Researcher: A glutamate flanked by other acids juts from a helix of this target, a Holliday junction resolvase.

The target sequence is: MIYQKIVINLEPKAQSRPRFARCGRGVVAYEKKEMRVWRAKCSELIEEAFRAEELMEGPLKIDVTFYILPPKYISSKKKLKEKLEAEEIFCDKKPDVDNYLKALLDSMTGVIFKDDGQVVECRARKLYSLKPRIEFEIKEMLDND

The starting antibody Fv is: VH: EVQLVQSGPELKKPGASVKVSCKASGYKPKNLLINWVRQAPGQGLEWMGWIYDKYDVTTYADDFKGRFVFSLDTSVSTAYLQISSLKAEDTAVYYCERRYRFANWGQGTLVTVSS VL: DIQVTQSPSSLSASVGDRVTITCITSTDTPGYLNWYQQKPGKVPKLLISGAYNLYPGVPSRFSGSGSGTDFTLTISSLQPEDVATYYCLQRYEELNTFGQGTKVEIK

In silico complex, binder last:
Amino acid sequence: MIYQKIVINLEPKAQSRPRFARCGRGVVAYEKKEMRVWRAKCSELIEEAFRAEELMEGPLKIDVTFYILPPKYISSKKKLKEKLEAEEIFCDKKPDVDNYLKALLDSMTGVIFKDDGQVVECRARKLYSLKPRIEFEIKEMLDND
Amino acid sequence: EVQLVQSGPELKKPGASVKVSCKASGYKPKNLLINWVRQAPGQGLEWMGWIYDKYDVTTYADDFKGRFVFSLDTSVSTAYLQISSLKAEDTAVYYCERRYRFANWGQGTLVTVSS
Amino acid sequence: DIQVTQSPSSLSASVGDRVTITCITSTDTPGYLNWYQQKPGKVPKLLISGAYNLYPGVPSRFSGSGSGTDFTLTISSLQPEDVATYYCLQRYEELNTFGQGTKVEIK
Repeated sequence: MIYQKIVINLEPKAQSRPRFARCGRGVVAYEKKEMRVWRAKCSELIEEAFRAEELMEGPLKIDVTFYILPPKYISSKKKLKEKLEAEEIFCDKKPDVDNYLKALLDSMTGVIFKDDGQVVECRARKLYSLKPRIEFEIKEMLDND
Repeated sequence: EVQLVQSGPELKKPGASVKVSCKASGYKPKNLLINWVRQAPGQGLEWMGWIYDKYDVTTYADDFKGRFVFSLDTSVSTAYLQISSLKAEDTAVYYCERRYRFANWGQGTLVTVSS
Repeated sequence: DIQVTQSPSSLSASVGDRVTITCITSTDTPGYLNWYQQKPGKVPKLLISGAYNLYPGVPSRFSGSGSGTDFTLTISSLQPEDVATYYCLQRYEELNTFGQGTKVEIK
């Protein structure tokens, strides 16, 4: 089964590398405030959009498109304008798509599903768009599905 | 539905402090996400900010940076608003609220600051 | 900060009238706008989230519309129990902003 497409009108953010600080004789890892703020907002917006009362259980399939705001060398080119407006230009630059996916899955945890280990199949892509956002579909995997 | 129960009214003098509590109950919340809203007498609603325990995020609207402090005690599912160095213009009803899937408002806490 | 202008500040209408309240934001808020109702002496309650989504238990005479910077709350047939102050809230950015409110009365 497939749920309808969910749109989160928030600029995609990739999982950042952890930071480290000295704590006594050891080192602890921590996350940047900006990353925490982004995840909190993303999670809030997902909770609004995903209005089911209970978490999805069992194995899940997800299909995601990250719409990335283009850099000037893309957005300023007249010859690319029509393709950019059609959202037909792939983002083949860093950050990597798996880091975008990681940040999104963390924001879904506790809102859509209990544990991202439930995701048994995923597809993700990055495109340039003047309307930066995240679009995804999620469904439960059934036998013979 | 989440029920939000706030502490009772407070009468304070200028320069004092107050701590308003907001206890969430009646639902099995995985995450404590609370917005604080002020309404001065005869005035509209003002968003003060929010606190979200899962991500350790606290955000204050510009007019509420400084004397206003949000905190959580997740062991008792309670959010707190502390106001220090109270001024007469802090006289208002203070609401806690949660949105969306389990939207609800606390009953409000009247804080009166007068000499 | 996103500015929010709500209009009118007050209105008076007859039972059964169609009532519209407008909320204009200074910047696009891609549908991240809520509508709240506060009856006299009561706490506010959520009517509409995400510009269009009627909250469960809210009467179907309430609806939301608009996009970009312009949003409208409509009461298709005003009832006596709809006497209240109505607020919009933009919540697209990290900082949220309420409109000034619209007081609705019965003639």

Modeller: That is E47, near E44 and E48. Numbering is sequential along each chain; antibody residues are marked heavy or light, and unmarked ones are the target's. All structures and binding changes here come from computation, not experiment.

Researcher: The first trial combines heavy Y55Q with light S49T and G50Y. Heavy Y55 lies against R39, A40 and S43 and hydrogen-bonds to R36 and D106. Light S49 grazes E48, which light G50's backbone binds.

Modeller: Predicted affinity falls sharply. Light T49 bonds to E48 and light Y50 to N9, but heavy Q55, though bonded to R39, loses R36, S43 and D106. Glutamine probably covers this patch less well than a ring.

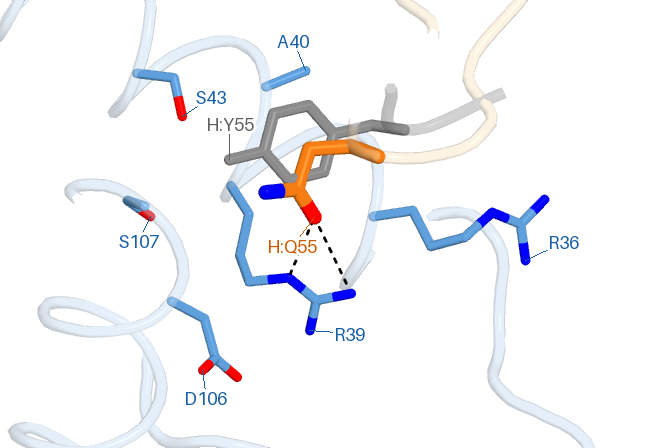
Heavy Y55Q near R36, R39, A40 and D106, with the old side chain gray, the new orange and target residues blue. The close-ups each come from a single predicted structure, whose polar contacts are dashed; the discussion ignores those that don't recur across predictions.

Researcher: What about heavy R99F with light Y32R? Heavy R99 brushes E44 and E47; light Y32 touches N9 and L45.

Modeller: It ranks lower than the start. Light R32 keeps those contacts and heavy F99 meets E48, but heavy Y100 and R101 lose packing against the glutamates. Phenylalanine may disturb that loop while removing a useful positive charge.

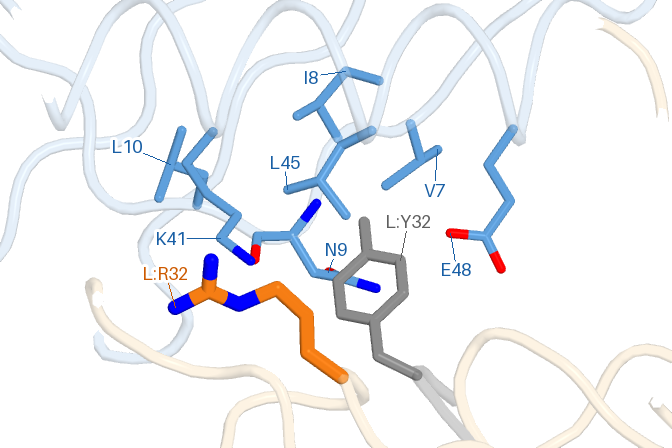
Light Y32R beside N9 and L45.

Researcher: And heavy N31S with V57N? Heavy N31 skims G110, while heavy V57 rests on R36, V37 and A40.

Modeller: The pair is computed to be strongly unfavorable. No reliable pose emerges, so I can only suspect that polar asparagine suits valine's largely nonpolar seat poorly.

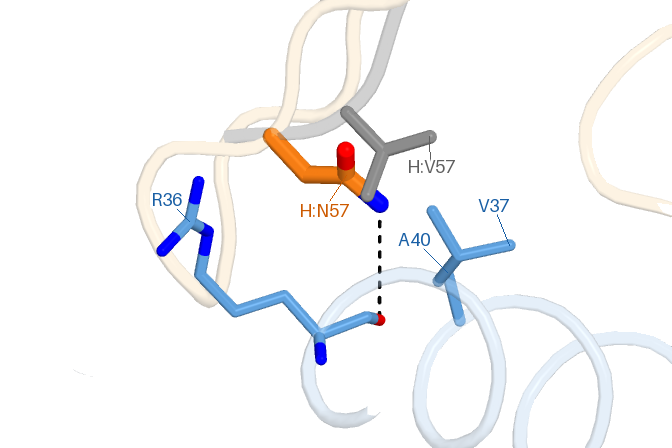
Heavy V57N at R36, V37 and A40.

Researcher: That valine changes again in heavy V57E, with light Y32T and R91D. Light Y32 touches N9 and L45; light R91 binds K41 and pairs with E48.

Modeller: This ranks far lower, and the pose shifts. Heavy E57 pairs with R36 but leaves V37 and A40, light T32 loses contact, and light D91 gives up E48. Trading a salt bridge to this acidic helix for another acid is probably costly.

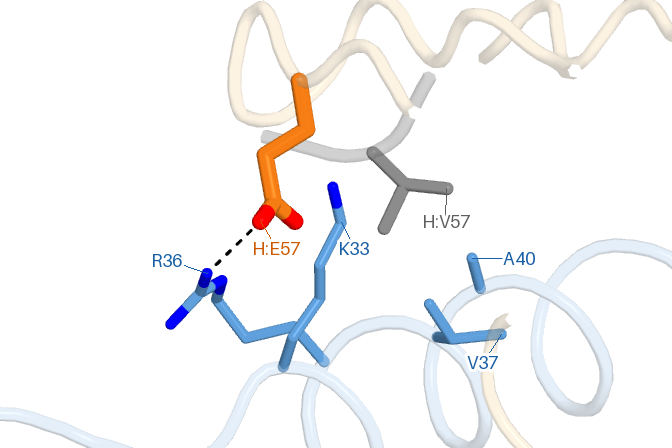
Heavy V57E among K33, R36, V37 and A40.

Researcher: Next are heavy R101G and light G50S. Heavy R101 touches E47 and bonds to the backbones of F50, A52 and V111; light G50 binds E48.

Modeller: Predicted affinity is essentially unchanged, so the start stays. Heavy G101 makes no lasting contact, while light S50 bonds to E48 and heavy Y100 reaches E47. Either these compensate or the arginine's bonds contribute little.

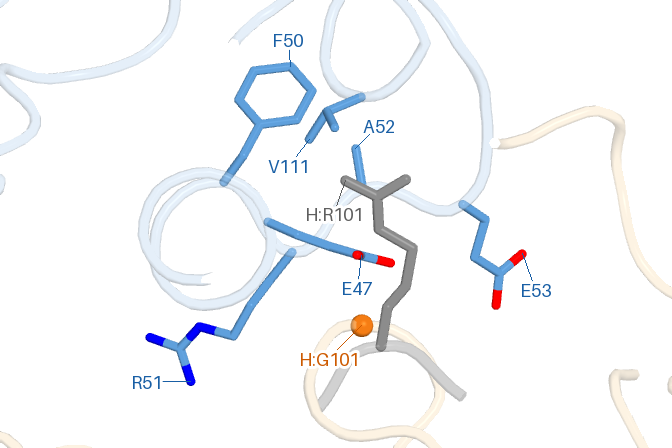
Heavy R101G near E47, F50, A52 and V111.

Researcher: What of heavy K30T and Y55F? Heavy K30 has no steady partner, and heavy Y55 spans R36, R39, A40, S43 and D106.

Modeller: They are predicted to stabilize the complex, giving the best design so far. Heavy F55 keeps the ring's packing and rests on D106 instead of bonding to it. Heavy T30 remains free, and heavy K54 settles against T109. The hydroxyl seems dispensable, though either substitution could supply the gain.

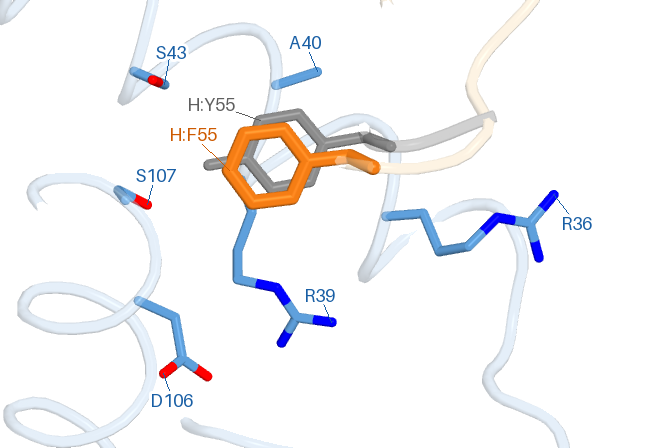
Heavy Y55F against R39, A40, S43 and D106.

Researcher: Onto that go heavy P29K, Y100A and R101Y. Heavy P29 makes no stable contact, heavy Y100 covers E44 and E48, and heavy R101 reaches E47, F50, A52 and V111.

Modeller: Predicted affinity rises, and all three carry forward. Heavy K29 takes over the backbone bonds to A52 and V111, heavy A100 touches E47, and heavy Y101 lies on R51. Heavy K28 also pairs with E54, and heavy T30 bonds to G110. Drawing CDR-H1 into the interface plausibly explains the gain.

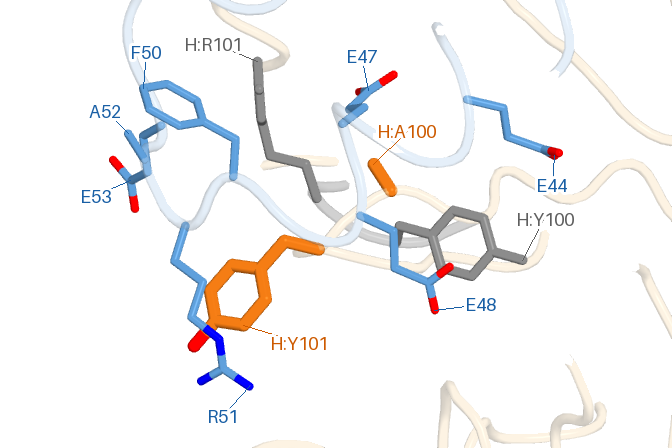
Heavy R101Y and Y100A near E44, E47, E48 and R51.

Researcher: Then come heavy K29P, F55Y and Y101G. Heavy K29 holds A52 and V111, heavy F55 covers R36, R39, A40 and D106, and heavy Y101 touches R51.

Modeller: These are expected to reduce affinity greatly. Heavy Y55 bonds to D106 again, but heavy P29 and G101 make only glancing contacts, and heavy T30 releases G110. Proline cannot donate lysine's hydrogen bonds, which likely matters.

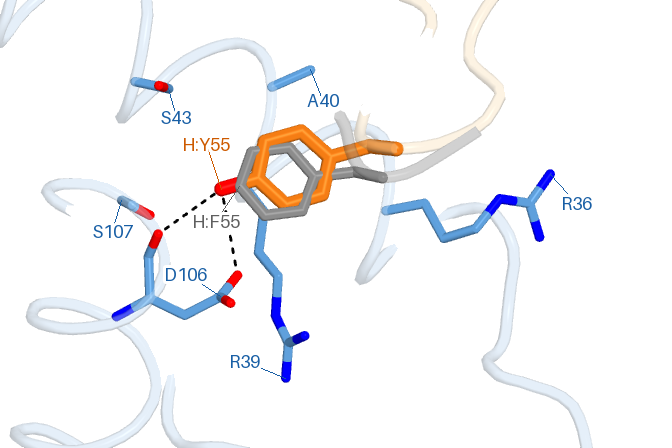
Heavy F55Y beside R36, R39, A40 and D106.

Researcher: How about heavy Y52H and F102V with light Y32S? Heavy Y52 touches A40 and bonds to S43, heavy F102 meets E53, and light Y32 contacts N9 and L45.

Modeller: The variant ranks about level and is not kept. Heavy H52 retains A40, heavy V102 retains E53, and light S32 only grazes N9. None of those large rings appears essential.

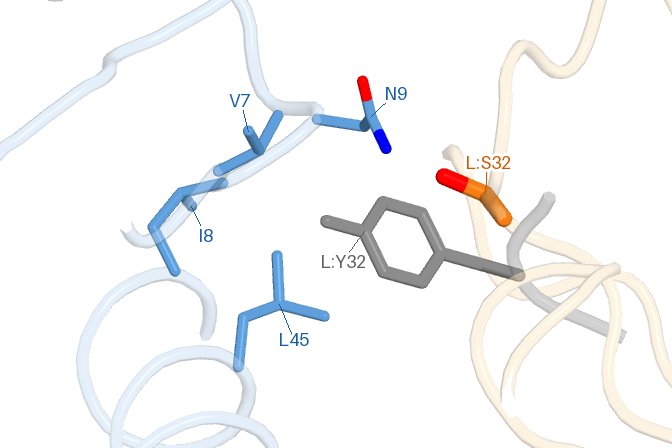
Light Y32S near N9 and L45.

Researcher: And heavy F55I, A100L and Y101F? The old residues rest on the R36–A40 stretch and D106, on E47, and on R51, respectively.

Modeller: That ranks much lower, with no trustworthy pose to explain why. Branched isoleucine might fit worse than a flat ring, or leucine might crowd E47.

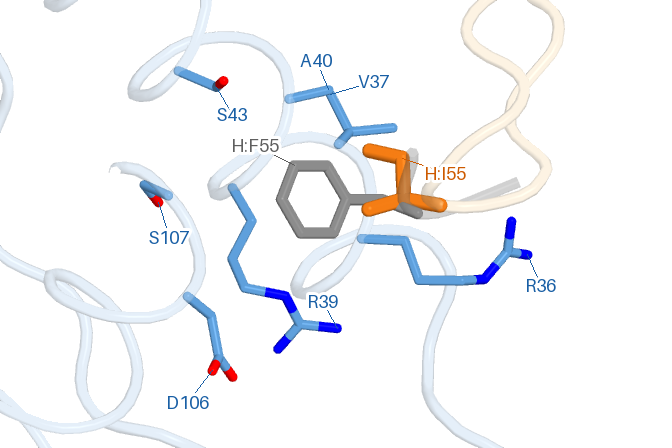
Heavy F55I, laid onto the earlier design's pose, near R36, R39, A40 and D106.

Researcher: Consider heavy N31S and K54E with light E94D. Heavy N31 now bonds to E47, heavy K54 to T109's backbone, and light E94 pairs with K33 and touches V37.

Modeller: Predicted affinity falls. Heavy S31 switches to G110, heavy E54 scarcely reaches T109, and light D94 loses K33. Glutamate cannot donate to a backbone carbonyl as lysine does, and the shorter aspartate may lack reach.

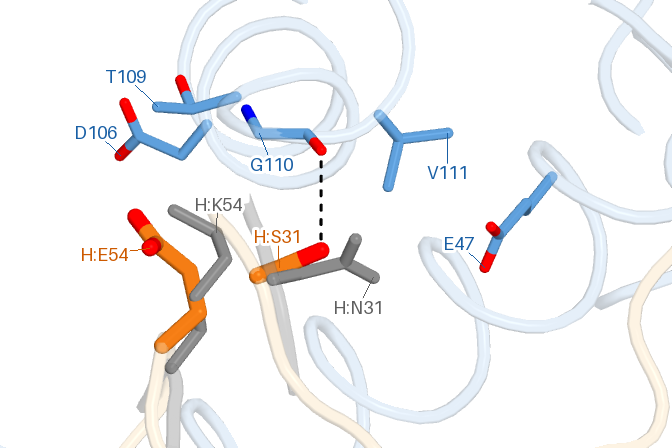
Heavy N31S and K54E near E47, T109 and G110.

Researcher: Now heavy L33R and N35F with light E93L. Heavy L33 rests on E44, heavy N35 just brushes it, and light E93 grazes K41.

Modeller: The set is expected to enhance affinity and becomes the best design so far. Heavy R33 bonds to S43 and pairs with E47, heavy F35 lies against E44, and light L93's backbone binds K41. Adding a positive charge and removing a negative one probably suits this acidic face, though the credit cannot be divided.

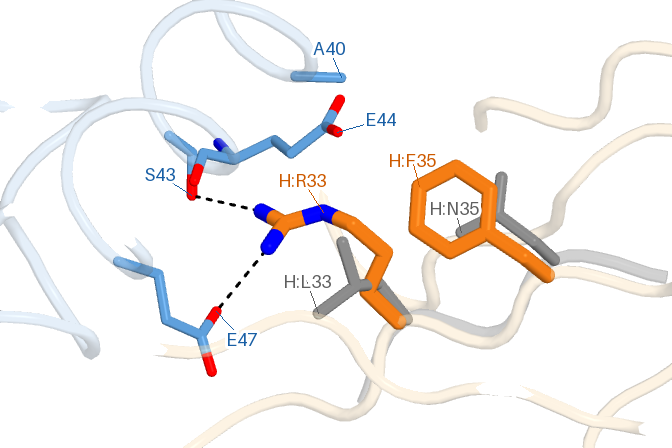
Heavy L33R and N35F facing S43, E44 and E47.

Researcher: What follows from heavy F35L and W50F with light Y92V? Heavy F35 touches E44, heavy W50 touches A40, and light Y92 skims N9, L10 and K41.

Modeller: They are predicted to destabilize the complex. Heavy L35 and F50 both lose steady contact, and light V92 only brushes K41. The smaller side chains apparently fall short of the helix.

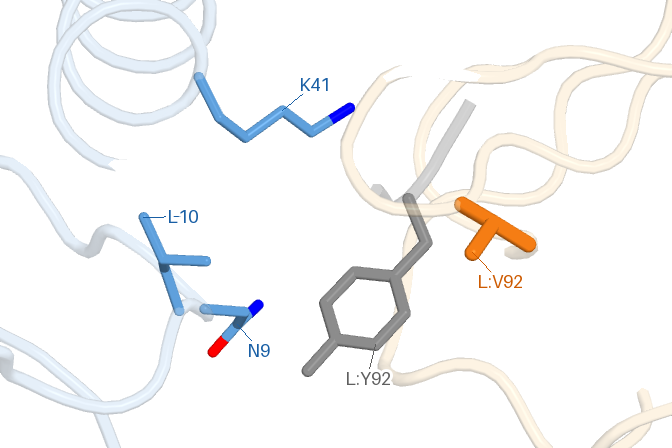
Light Y92V near N9, L10 and K41.

Researcher: And heavy R99E with light Y92G? Heavy R99 now pairs with E44, while light Y92 has only those faint contacts.

Modeller: This is computed to be unfavorable. Light G92's backbone binds K41, but heavy E99 loses the salt bridge and sits close to E47, where like charges probably repel.

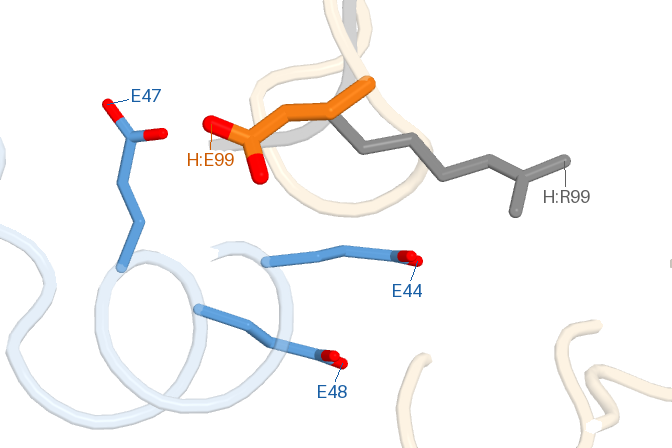
Heavy R99E among E44, E47 and E48.

Researcher: Take heavy K29Y and F35N. Heavy K29 touches E47 and bonds to the backbones of A52, E53 and V111; heavy F35 rests on E44.

Modeller: The design ranks lower. Heavy Y29 touches only L55, heavy N35 hardly reaches E44, and heavy K28 lets go of E53. Tyrosine seems unable to replace an amine among backbone carbonyls.

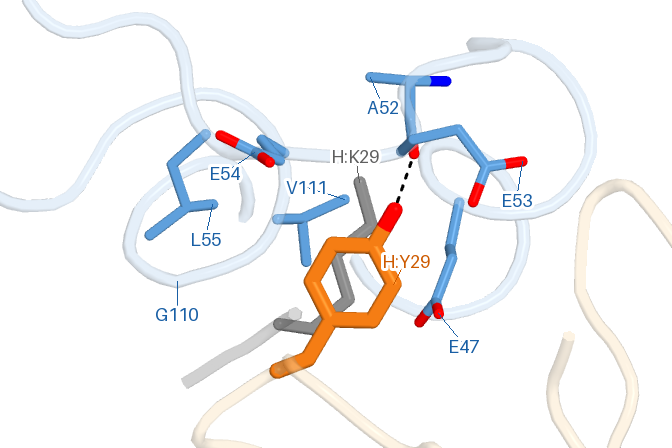
Heavy K29Y near A52, E53, L55 and V111.

Researcher: Heavy K29Y also comes with light P30S and R91K. Besides that lysine's network, light P30 touches N9, and light R91 binds K41 and pairs with E44 and E48.

Modeller: Predicted affinity falls steeply. Heavy Y29 again meets only L55, light S30 loosens from N9, and light K91 keeps E48 but loses E44. Arginine's broader tip may bridge both glutamates better.

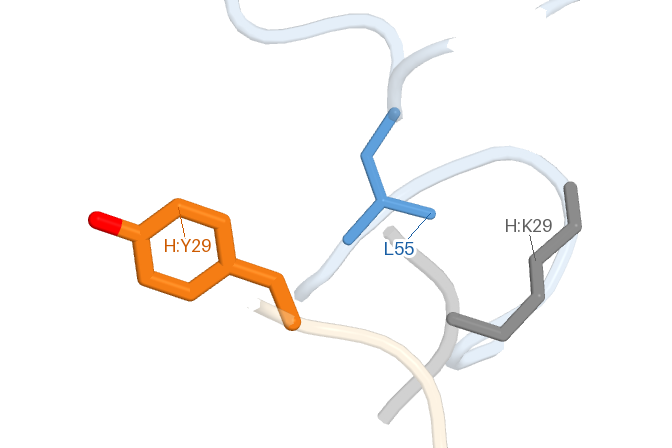
Heavy K29Y beside L55, with the old binder laid onto the new pose.

Researcher: Which design is best overall?

Modeller: The one carrying heavy P29K, K30T, L33R, N35F, Y55F, Y100A and R101Y with light E93L. It ranks far higher than the start, and its interface is confidently modelled.

Its sequence is: VH: EVQLVQSGPELKKPGASVKVSCKASGYKKTNLRIFWVRQAPGQGLEWMGWIYDKFDVTTYADDFKGRFVFSLDTSVSTAYLQISSLKAEDTAVYYCERRAYFANWGQGTLVTVSS VL: DIQVTQSPSSLSASVGDRVTITCITSTDTPGYLNWYQQKPGKVPKLLISGAYNLYPGVPSRFSGSGSGTDFTLTISSLQPEDVATYYCLQRYLELNTFGQGTKVEIK

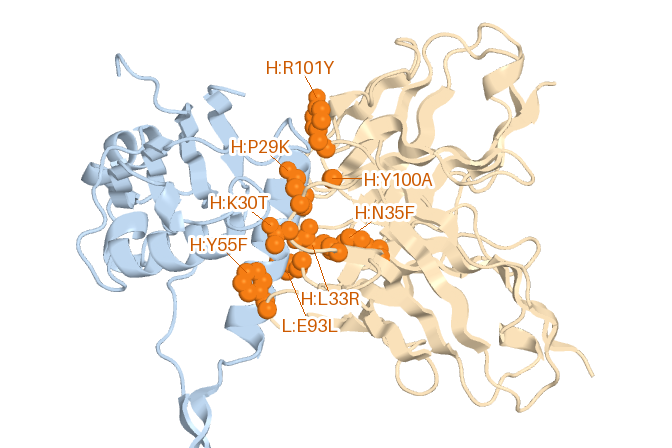
The final complex, target pale blue and binder pale orange, with side chains that differ from the start as orange spheres.

Researcher: So what does this target want?

Modeller: The predictions favor arginines facing E44, E47 and E48, at heavy 33, 98 and 99 and light 91, and lysines at heavy 29 and 54 to bond with loop backbones. They favor large rings at heavy 35, 50 and 55 and valine at heavy 57, packed along the helix from R36 to E44. Heavy 52 and 102 and light 32 look more tolerant. Since substitutions came in groups, each preference is an inference, but the predictions argue against new acids near the glutamates, polar residues at heavy 57, and shrinking the rings at heavy 35, 50 and 55.